# Fitting a minibinder to a bacterial helix-turn-helix domain

An arginine projects from one of this target's helices into the middle of the binding site, offering both a positive charge and a long stem for other side chains to lie against. The target is a bacterial helix-turn-helix domain-containing protein, possibly just one domain of it, and the binder is a helical minibinder of 87 residues. All structures and binding effects here are predictions from evaluating computer-built interfaces, not measurements.

Target sequence: MSEAELENWVTMKEAQTHLGVRRETITKWITTHNLPAYKVGRVWKFKLSEIDEWVRTGQAAEEPHPNNPHEPKEER

Starting binder: SLSAREILKAMFQLFKRFSRNPEVVLRFARELKNAKEGDLKSIADDLQNEFEEMLNKGEISIAQFDQFMNLADLFEAELKKEAKKKQ

Modelled complex:
């Protein structure tokens, strides 16, 4: 069993500390730069190993990806 | 109708009720007292981080977290409305 398979999820605050950026930047990167994240209920969770790979492959420096502007569901 | 600042004050009162860390409560109280309109979003974001931490640690229930998030959603909607009126 690899260590990645046992990796605990981290919170938004932990991801902010790890990347050195504000919450607003992380929420923007999730949609515009494909920052790897998991939505559990009404919170975002992360795996630091996936964030590190995303950084290492230079995706934070890419041009913003256009989002599909149509989300079919609103918050209930 | 409540302003974004008044909603943020309600969010802080909820934090004060549930927090187990009086030093953090005092810090937020000071920040909120001294906040200018440009500071409100940052304070709201920091409060949300604290609620998510408390949920992750099991210090509050999902229902208590949802109570906060309903206020946070209202805050965001009101903040957007106030920003549009300044355009």
């Amino acid at each position: 069993m690899s260590e990645a398979e046992l990796e605990n999820w981290v919170t938004m605050k932990e991801a902010q500390t790890h990347l050195g950026v504000r919450r607003e930047t992380i929420t923007k990167w999730i949609t515009t730069h494909n920052l790897p994240a998991y939505k559990v209920g009404r919170v975002w969770k992360f795996k630091l190993s996936e964030i590190d790979e995303w950084v290492r492959t230079g995706q934070a420096a890419e041009e913003p990806h256009p989002n599909n502007p149509h989300e079919p569901k609103e918050e209930r | 109708s409540l302003s974004a600042r008044e909603i943020l004050k309600a969010m802080f009162q909820l934090f004060k009720r549930f927090s187990r860390n009086p030093e953090v409560v005092l810090r937020f109280a000071r920040e909120l007292k001294n906040a200018k309109e440009g500071d409100l979003k940052s304070i709201a974001d920091d409060l949300q981080n604290e609620f998510e931490e408390m949920l992750n640690k099991g210090e509050i229930s999902i229902a208590q977290f949802d109570q906060f998030m309903n206020l946070a959603d209202l805050f965001e909607a009101e903040l957007k409305k106030e920003a549009k009126k300044k355009q």

That arginine is the target's R23. In the starting model, the binder's helix 3 runs past it and the target's T11, K13 and Q16, while helix 4 meets the target's loop residue R42 and strand residue V43. Each trial applies one or two substitutions to the running best and is compared with it. All substitutions are in the binder.

## The contacts around the target's R23 and V43

Trial 1 combines E52Q in helix 3 with M69Y in helix 4. The binder's E52 forms a salt bridge with the target's R23 and rests against V43, while M69 lies along the target's R42. The modelled interaction gets much weaker, and the variant has no reliable placement on the target. Glutamine keeps roughly the shape of glutamate without its charge, and tyrosine is bulkier than methionine. Either could be responsible.

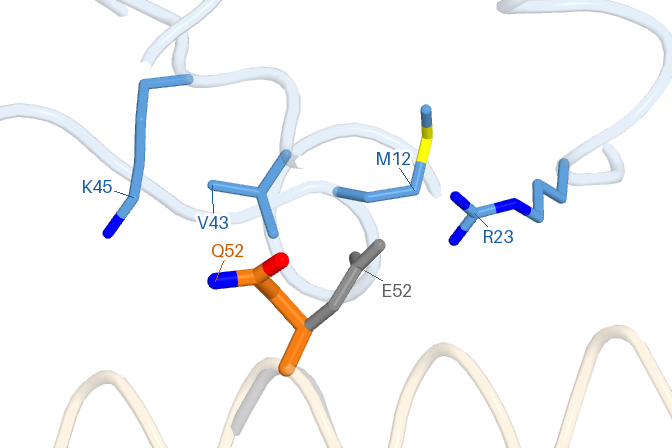
E52Q, with the variant laid onto the earlier pose near the target's M12, R23, V43 and K45; in close-ups the old side chain is gray, the new one orange and target residues blue. The close-ups each come from a single predicted structure, whose polar contacts are dashed; the text counts only contacts that most of the models share.

Trial 2 makes E52T alone, replacing the same glutamate that spans the target's R23 and V43. Again the modelled interaction is far weaker, with no dependable pose. This time the loss belongs to position 52. Threonine is short, branched and neutral, so it probably offers neither the reach nor the charge to engage the arginine. The starting design remains the running best.

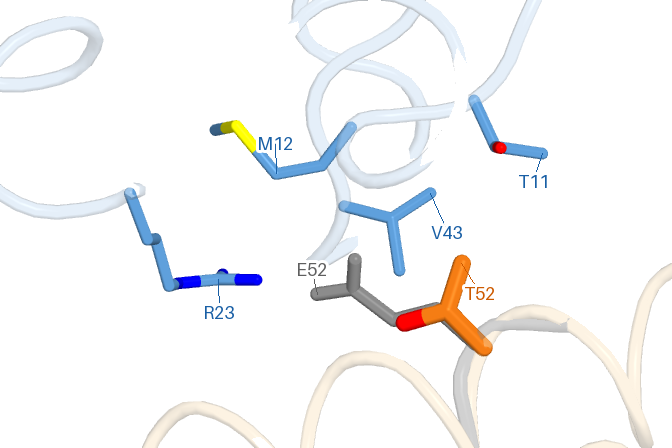
E52T, with the variant laid onto the earlier pose beside the target's T11, M12, R23 and V43.

## The binder's surface away from the site

Trial 3 brings E23K in the binder's helix 2 and E76N in helix 4. Neither glutamate has a lasting contact with the target. The modelled interaction becomes much stronger, and both substitutions are carried forward. The new lysine and asparagine make no lasting contact either, so the contacts do not explain the gain, and neither substitution can be credited alone.

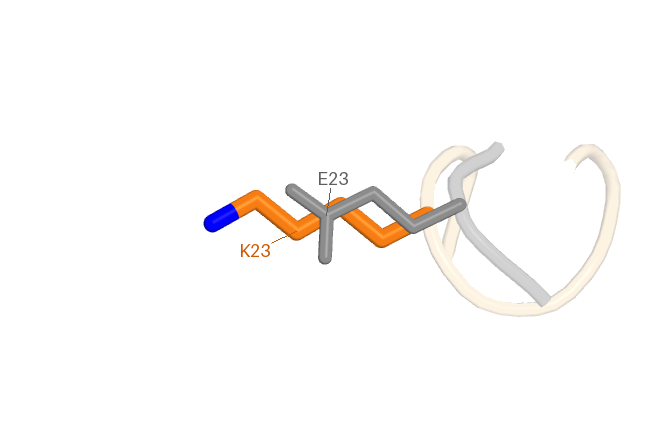
E23K on the binder, with no target residue near enough to be drawn.

## Helix 4 at the target's R42, and the far end of helix 3

Trial 4 takes M69Y by itself, exchanging the methionine that lies along the target's R42. The result is a much weaker modelled interaction. Y69 still leans on R42, but the salt bridge from the binder's D73 to that arginine disappears. A flexible methionine can adapt to an arginine's stem, whereas a rigid ring may shift the arginine away from its acidic partner. A substitution can thus keep its own contact and cost a neighbour's.

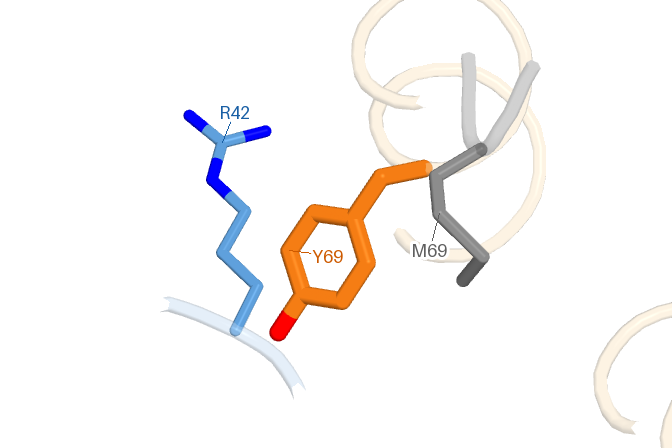
M69Y beside the target's R42.

In trial 5 the substitutions are E53D and D66F. The binder's E53 hydrogen-bonds to the target's T11 and presses against T11 and K13, although it also sits near the like charge of E14. The binder's D66 forms a salt bridge with the target's R42. The modelled interaction weakens sharply, and the binder adopts a different pose. D53 now pairs with the target's R22, and F66 lies against its L19, W29 and V55. Shortening one acid and making the other aromatic may undermine the original arrangement, and the new hydrophobic contacts apparently do not compensate.

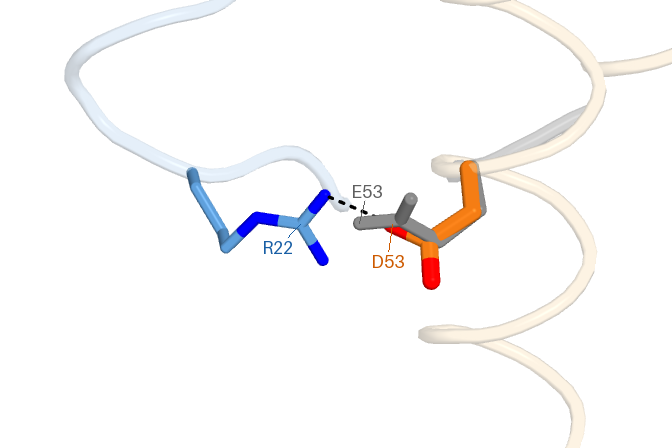
E53D near the target's R22, with the old binder laid onto the new pose.

Trial 6 introduces S42E and N56D, toward opposite ends of helix 3. The binder's S42 has no regular partner, while N56 rests on the target's T11 and hydrogen-bonds to K45. The modelled interaction gets stronger, and this pair joins the running best. D56 keeps the T11 contact and forms a salt bridge with K45, while the binder's E42 only grazes the target's R22. Aspartate is almost the same shape as asparagine, so it can add charge attraction with little rearrangement. That is a plausible source of the gain, though it is not tested separately.

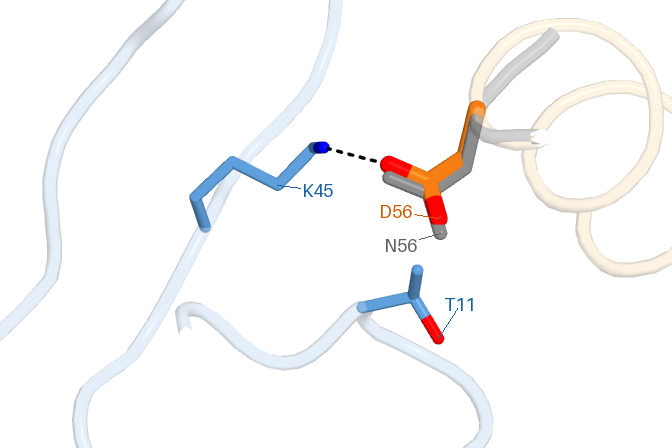
N56D with the target's T11 and K45.

Trial 7 pairs G58K, at a loop position with no persistent target contact, with D66E, at the aspartate that bridges to the target's R42. A stronger modelled interaction follows, and both are kept. K58 finds no regular partner, and E66 preserves the salt bridge. The longer acid might meet the arginine more comfortably, or the lysine might influence the loop, but the contacts do not show which matters.

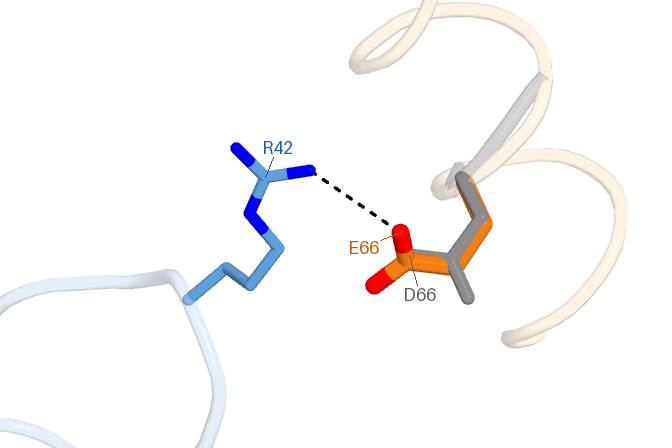
D66E next to the target's R42.

## The middle of helix 3 and its neighbours on helix 4

Trial 8 makes N49Q and E66Q. The binder's N49 lies against the target's K13 and hydrogen-bonds to Q16 and R23, and E66 pairs with the target's R42. The modelled interaction gets far weaker, leaving the binder's position uncertain. The extra carbon at 49 could misplace an amide that fitted among its partners, and the amide at 66 removes a charge facing an arginine. Their effects cannot be separated.

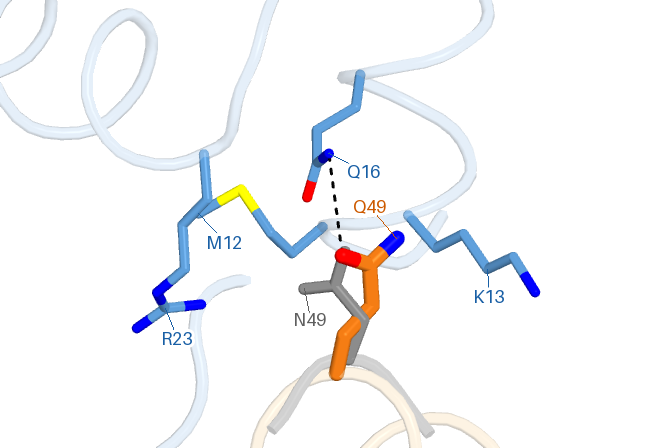
N49Q among the target's M12, K13, Q16 and R23.

Trial 9 changes only the asparagine that touches the target's K13, Q16 and R23, this time by N49D. The modelled interaction strengthens, and D49 is carried forward. It still rests on K13 and hydrogen-bonds to Q16, but its link to R23 is now a salt bridge. Since this substitution stands alone, the gain can be assigned to it. The likely reason is that it preserves a suitable size while placing a negative charge among basic side chains.

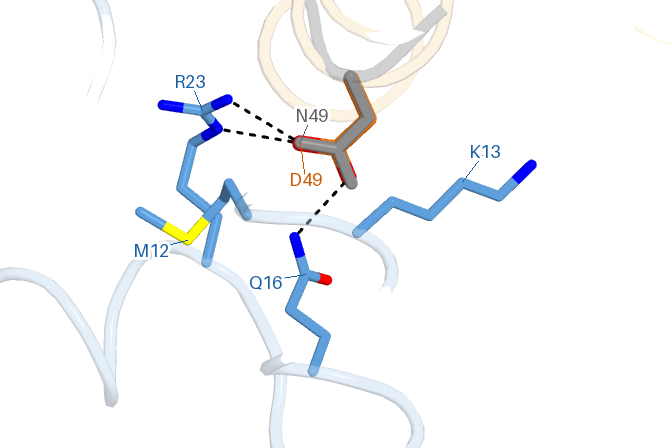
N49D among the target's M12, K13, Q16 and R23.

Trial 10 applies E66K and M69V to residues that both meet the target's R42, the glutamate through a salt bridge and the methionine through packing. The modelled interaction is greatly weakened, and no trustworthy pose emerges. Lysine would be expected to repel the arginine. Valine is shorter than methionine and less at home in a helix, so it may add to the loss.

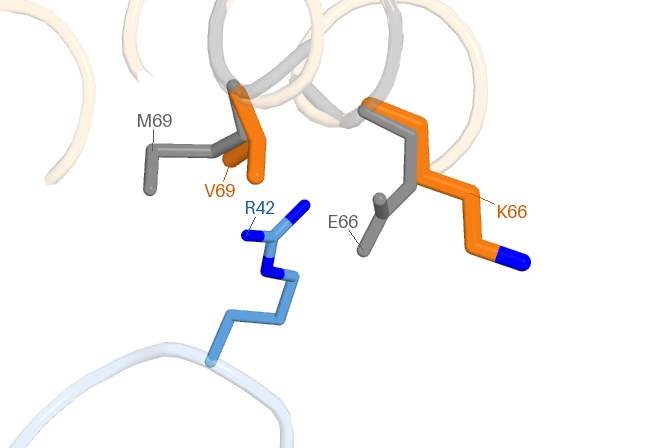
E66K and M69V near the target's R42, with the variant laid onto the earlier pose.

## Along helix 3, from the target's R22 to V43

Trial 11 combines E42M with E66D. In the running best, the binder's E42 has come to lie against the target's R22 and form a salt bridge with it, while E66 bridges to the target's R42. The modelled interaction stays about the same, and the running best is unchanged. M42 retains the packing without the charge pair, and D66 retains its salt bridge. Unless the two effects cancel, the charge at binder position 42 is dispensable and either acid serves at 66.

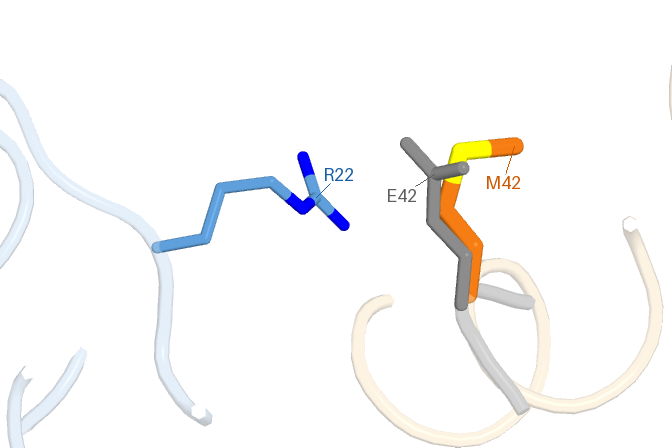
E42M beside the target's R22.

Trial 12 makes Q48D and E52Q. The binder's Q48 lies along the target's R23, and E52 pairs with that arginine while touching V43. A large weakening of the modelled interaction follows, with no settled pose. An acid at 48 evidently does not rescue a design lacking one at 52. Placement probably matters as much as total charge, although the shorter aspartate may also lose the packing that Q48 provides.

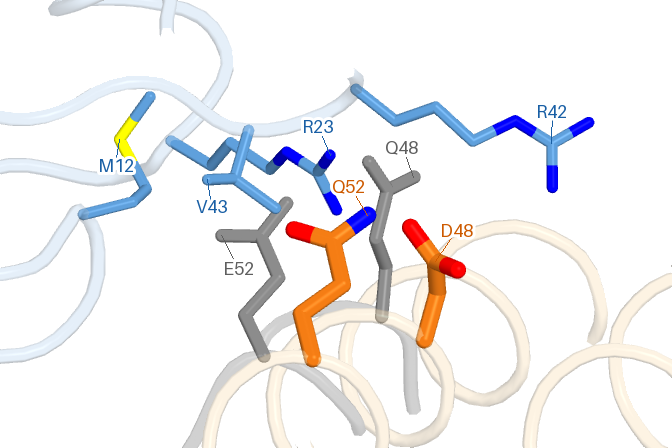
Q48D and E52Q with the target's M12, R23, R42 and V43.

In trial 13, D49H and E52R replace the acids that form salt bridges with the target's R23. D49 also touches the target's K13 and Q16, and E52 touches V43. The modelled interaction becomes far weaker, and the binder cannot be placed with confidence. The target's arginine would now face a mostly neutral ring and another arginine, so lost attraction and added repulsion are likely causes.

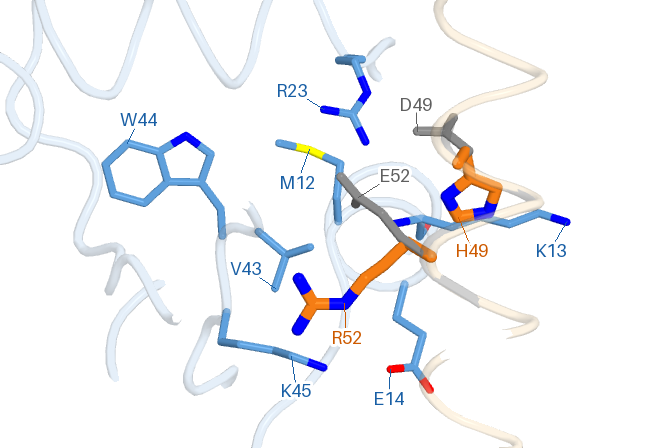
D49H and E52R, with the variant laid onto the earlier pose near target residues including K13, R23 and V43.

Trial 14 joins E52R with D73E. The binder's E52 spans the target's R23 and V43, and D73 pairs with the target's R42. Here too the modelled interaction is much weaker and the pose unresolved. Given the loss with E52T alone, the charge reversal at 52 is the more likely cause. The trial says little about whether position 73 accepts a longer acid.

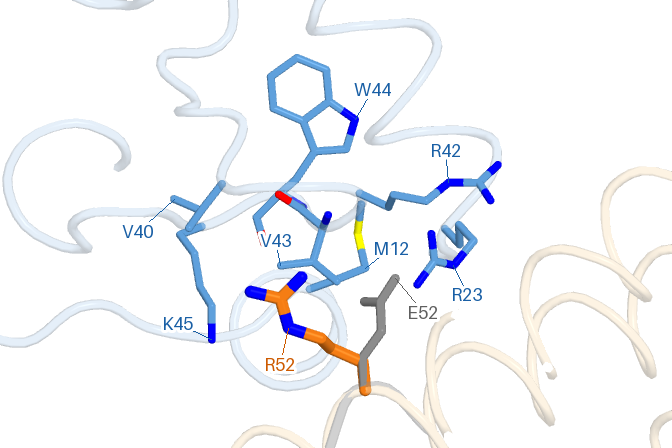
E52R, with the variant laid onto the earlier pose near target residues including R23, R42 and V43.

## The outskirts of the interface

Trial 15 makes V24K in the binder's helix 2 and K86L at the end of helix 4, where neither original residue keeps contact with the target. The modelled interaction is essentially unchanged, and neither substitution is retained. L86 has no regular partner, while K24 comes near the like charge of the target's K13. A flexible lysine at the rim can perhaps turn toward water, making that approach inexpensive.

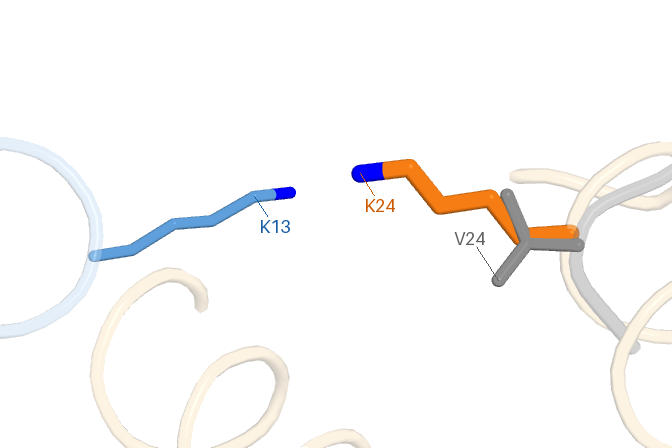
V24K near the target's K13.

## The binder's position 48 beside the target's R23

Trial 16 combines Q48M and E52D. The binder's Q48 rests on the target's R23, and E52 bridges to R23 and touches V43. The modelled interaction gets much weaker. M48 still lies on the arginine and D52 still forms the salt bridge, but the V43 contact is gone. The binder's D49 also loses its packing on the target's K13, and the binder's D45 approaches the like charge of the target's E24. The shorter acid may pull helix 3 out of position to reach its partner, though M48 could contribute.

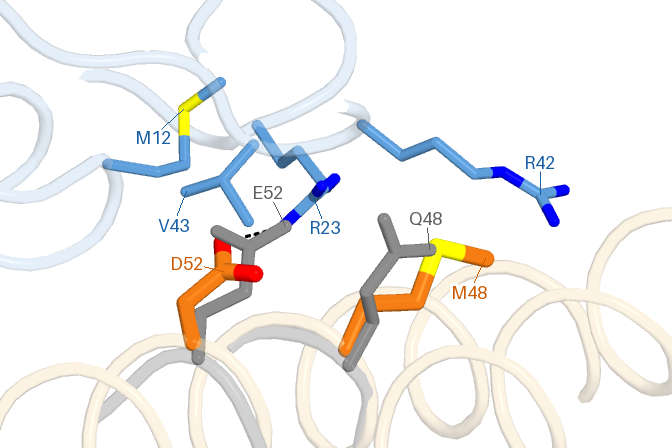
Q48M and E52D with the target's M12, R23, R42 and V43.

Trial 17 introduces E42L and Q48K. The binder's E42 packs and pairs with the target's R22, while Q48 lies along R23. The modelled interaction weakens greatly. L42 keeps the packing but loses the salt bridge, and K48 stays against R23, placing positive charges side by side. Because trial 11 tolerates a neutral residue at 42, repulsion at 48 is the likelier explanation, although leucine is not tested alone.

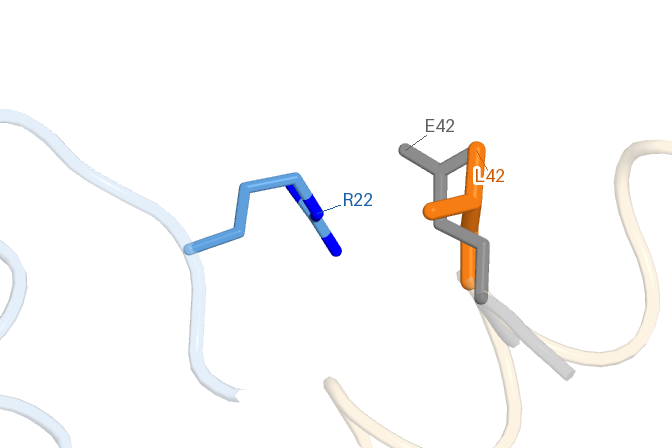
E42L beside the target's R22.

## What this target wants from a binder

The best design overall is the one made in trial 9. It carries E23K, S42E, N49D, N56D, G58K, D66E and E76N, and its modelled interaction is far stronger than that of the starting design, with a confidently predicted interface.

Final binder: SLSAREILKAMFQLFKRFSRNPKVVLRFARELKNAKEGDLKEIADDLQDEFEEMLDKKEISIAQFEQFMNLADLFNAELKKEAKKKQ

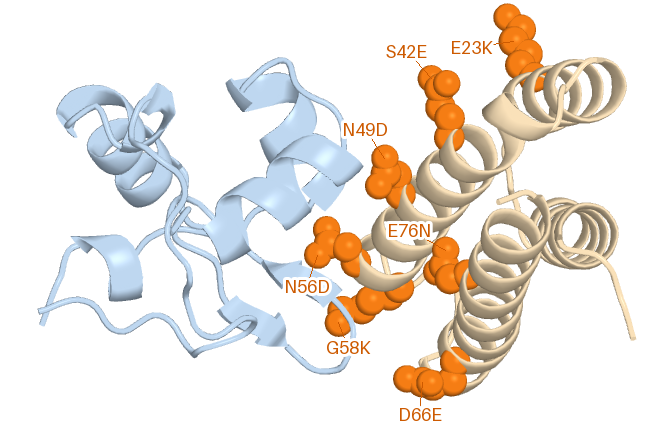
The whole final complex, with the target in pale blue, the binder in pale orange and the side chains that differ from the start as orange spheres.

The predictions favor acids placed to meet the target's arginines and lysines, centred on R23. Binder position 52 appears to need glutamate, which has both the charge for R23 and the length to touch V43. Every variant that changes it does much worse, though only threonine is tested alone. Position 49 favors aspartate, and a neutral glutamine at 48 suits the arginine's flank.

Elsewhere on helix 3, the favored design sets D56 against the target's K45, E50 against K13, and E53 against T11 and K13. The binder's E42 and D46 pair with the target's R22, although the charge at 42 seems optional. On helix 4, the predictions favor acids at 66 and 73 and a flexible methionine at 69 around the target's R42. F65 covers the target's V43, but like D46 and E50 it is never varied.

The changes to avoid, according to these models, are positive charges facing the target's R23 or R42, shortening or neutralizing E52, and a bulky tyrosine at 69. The binder's K23 and N76 are worth keeping together, even though no direct contact accounts for their predicted benefit.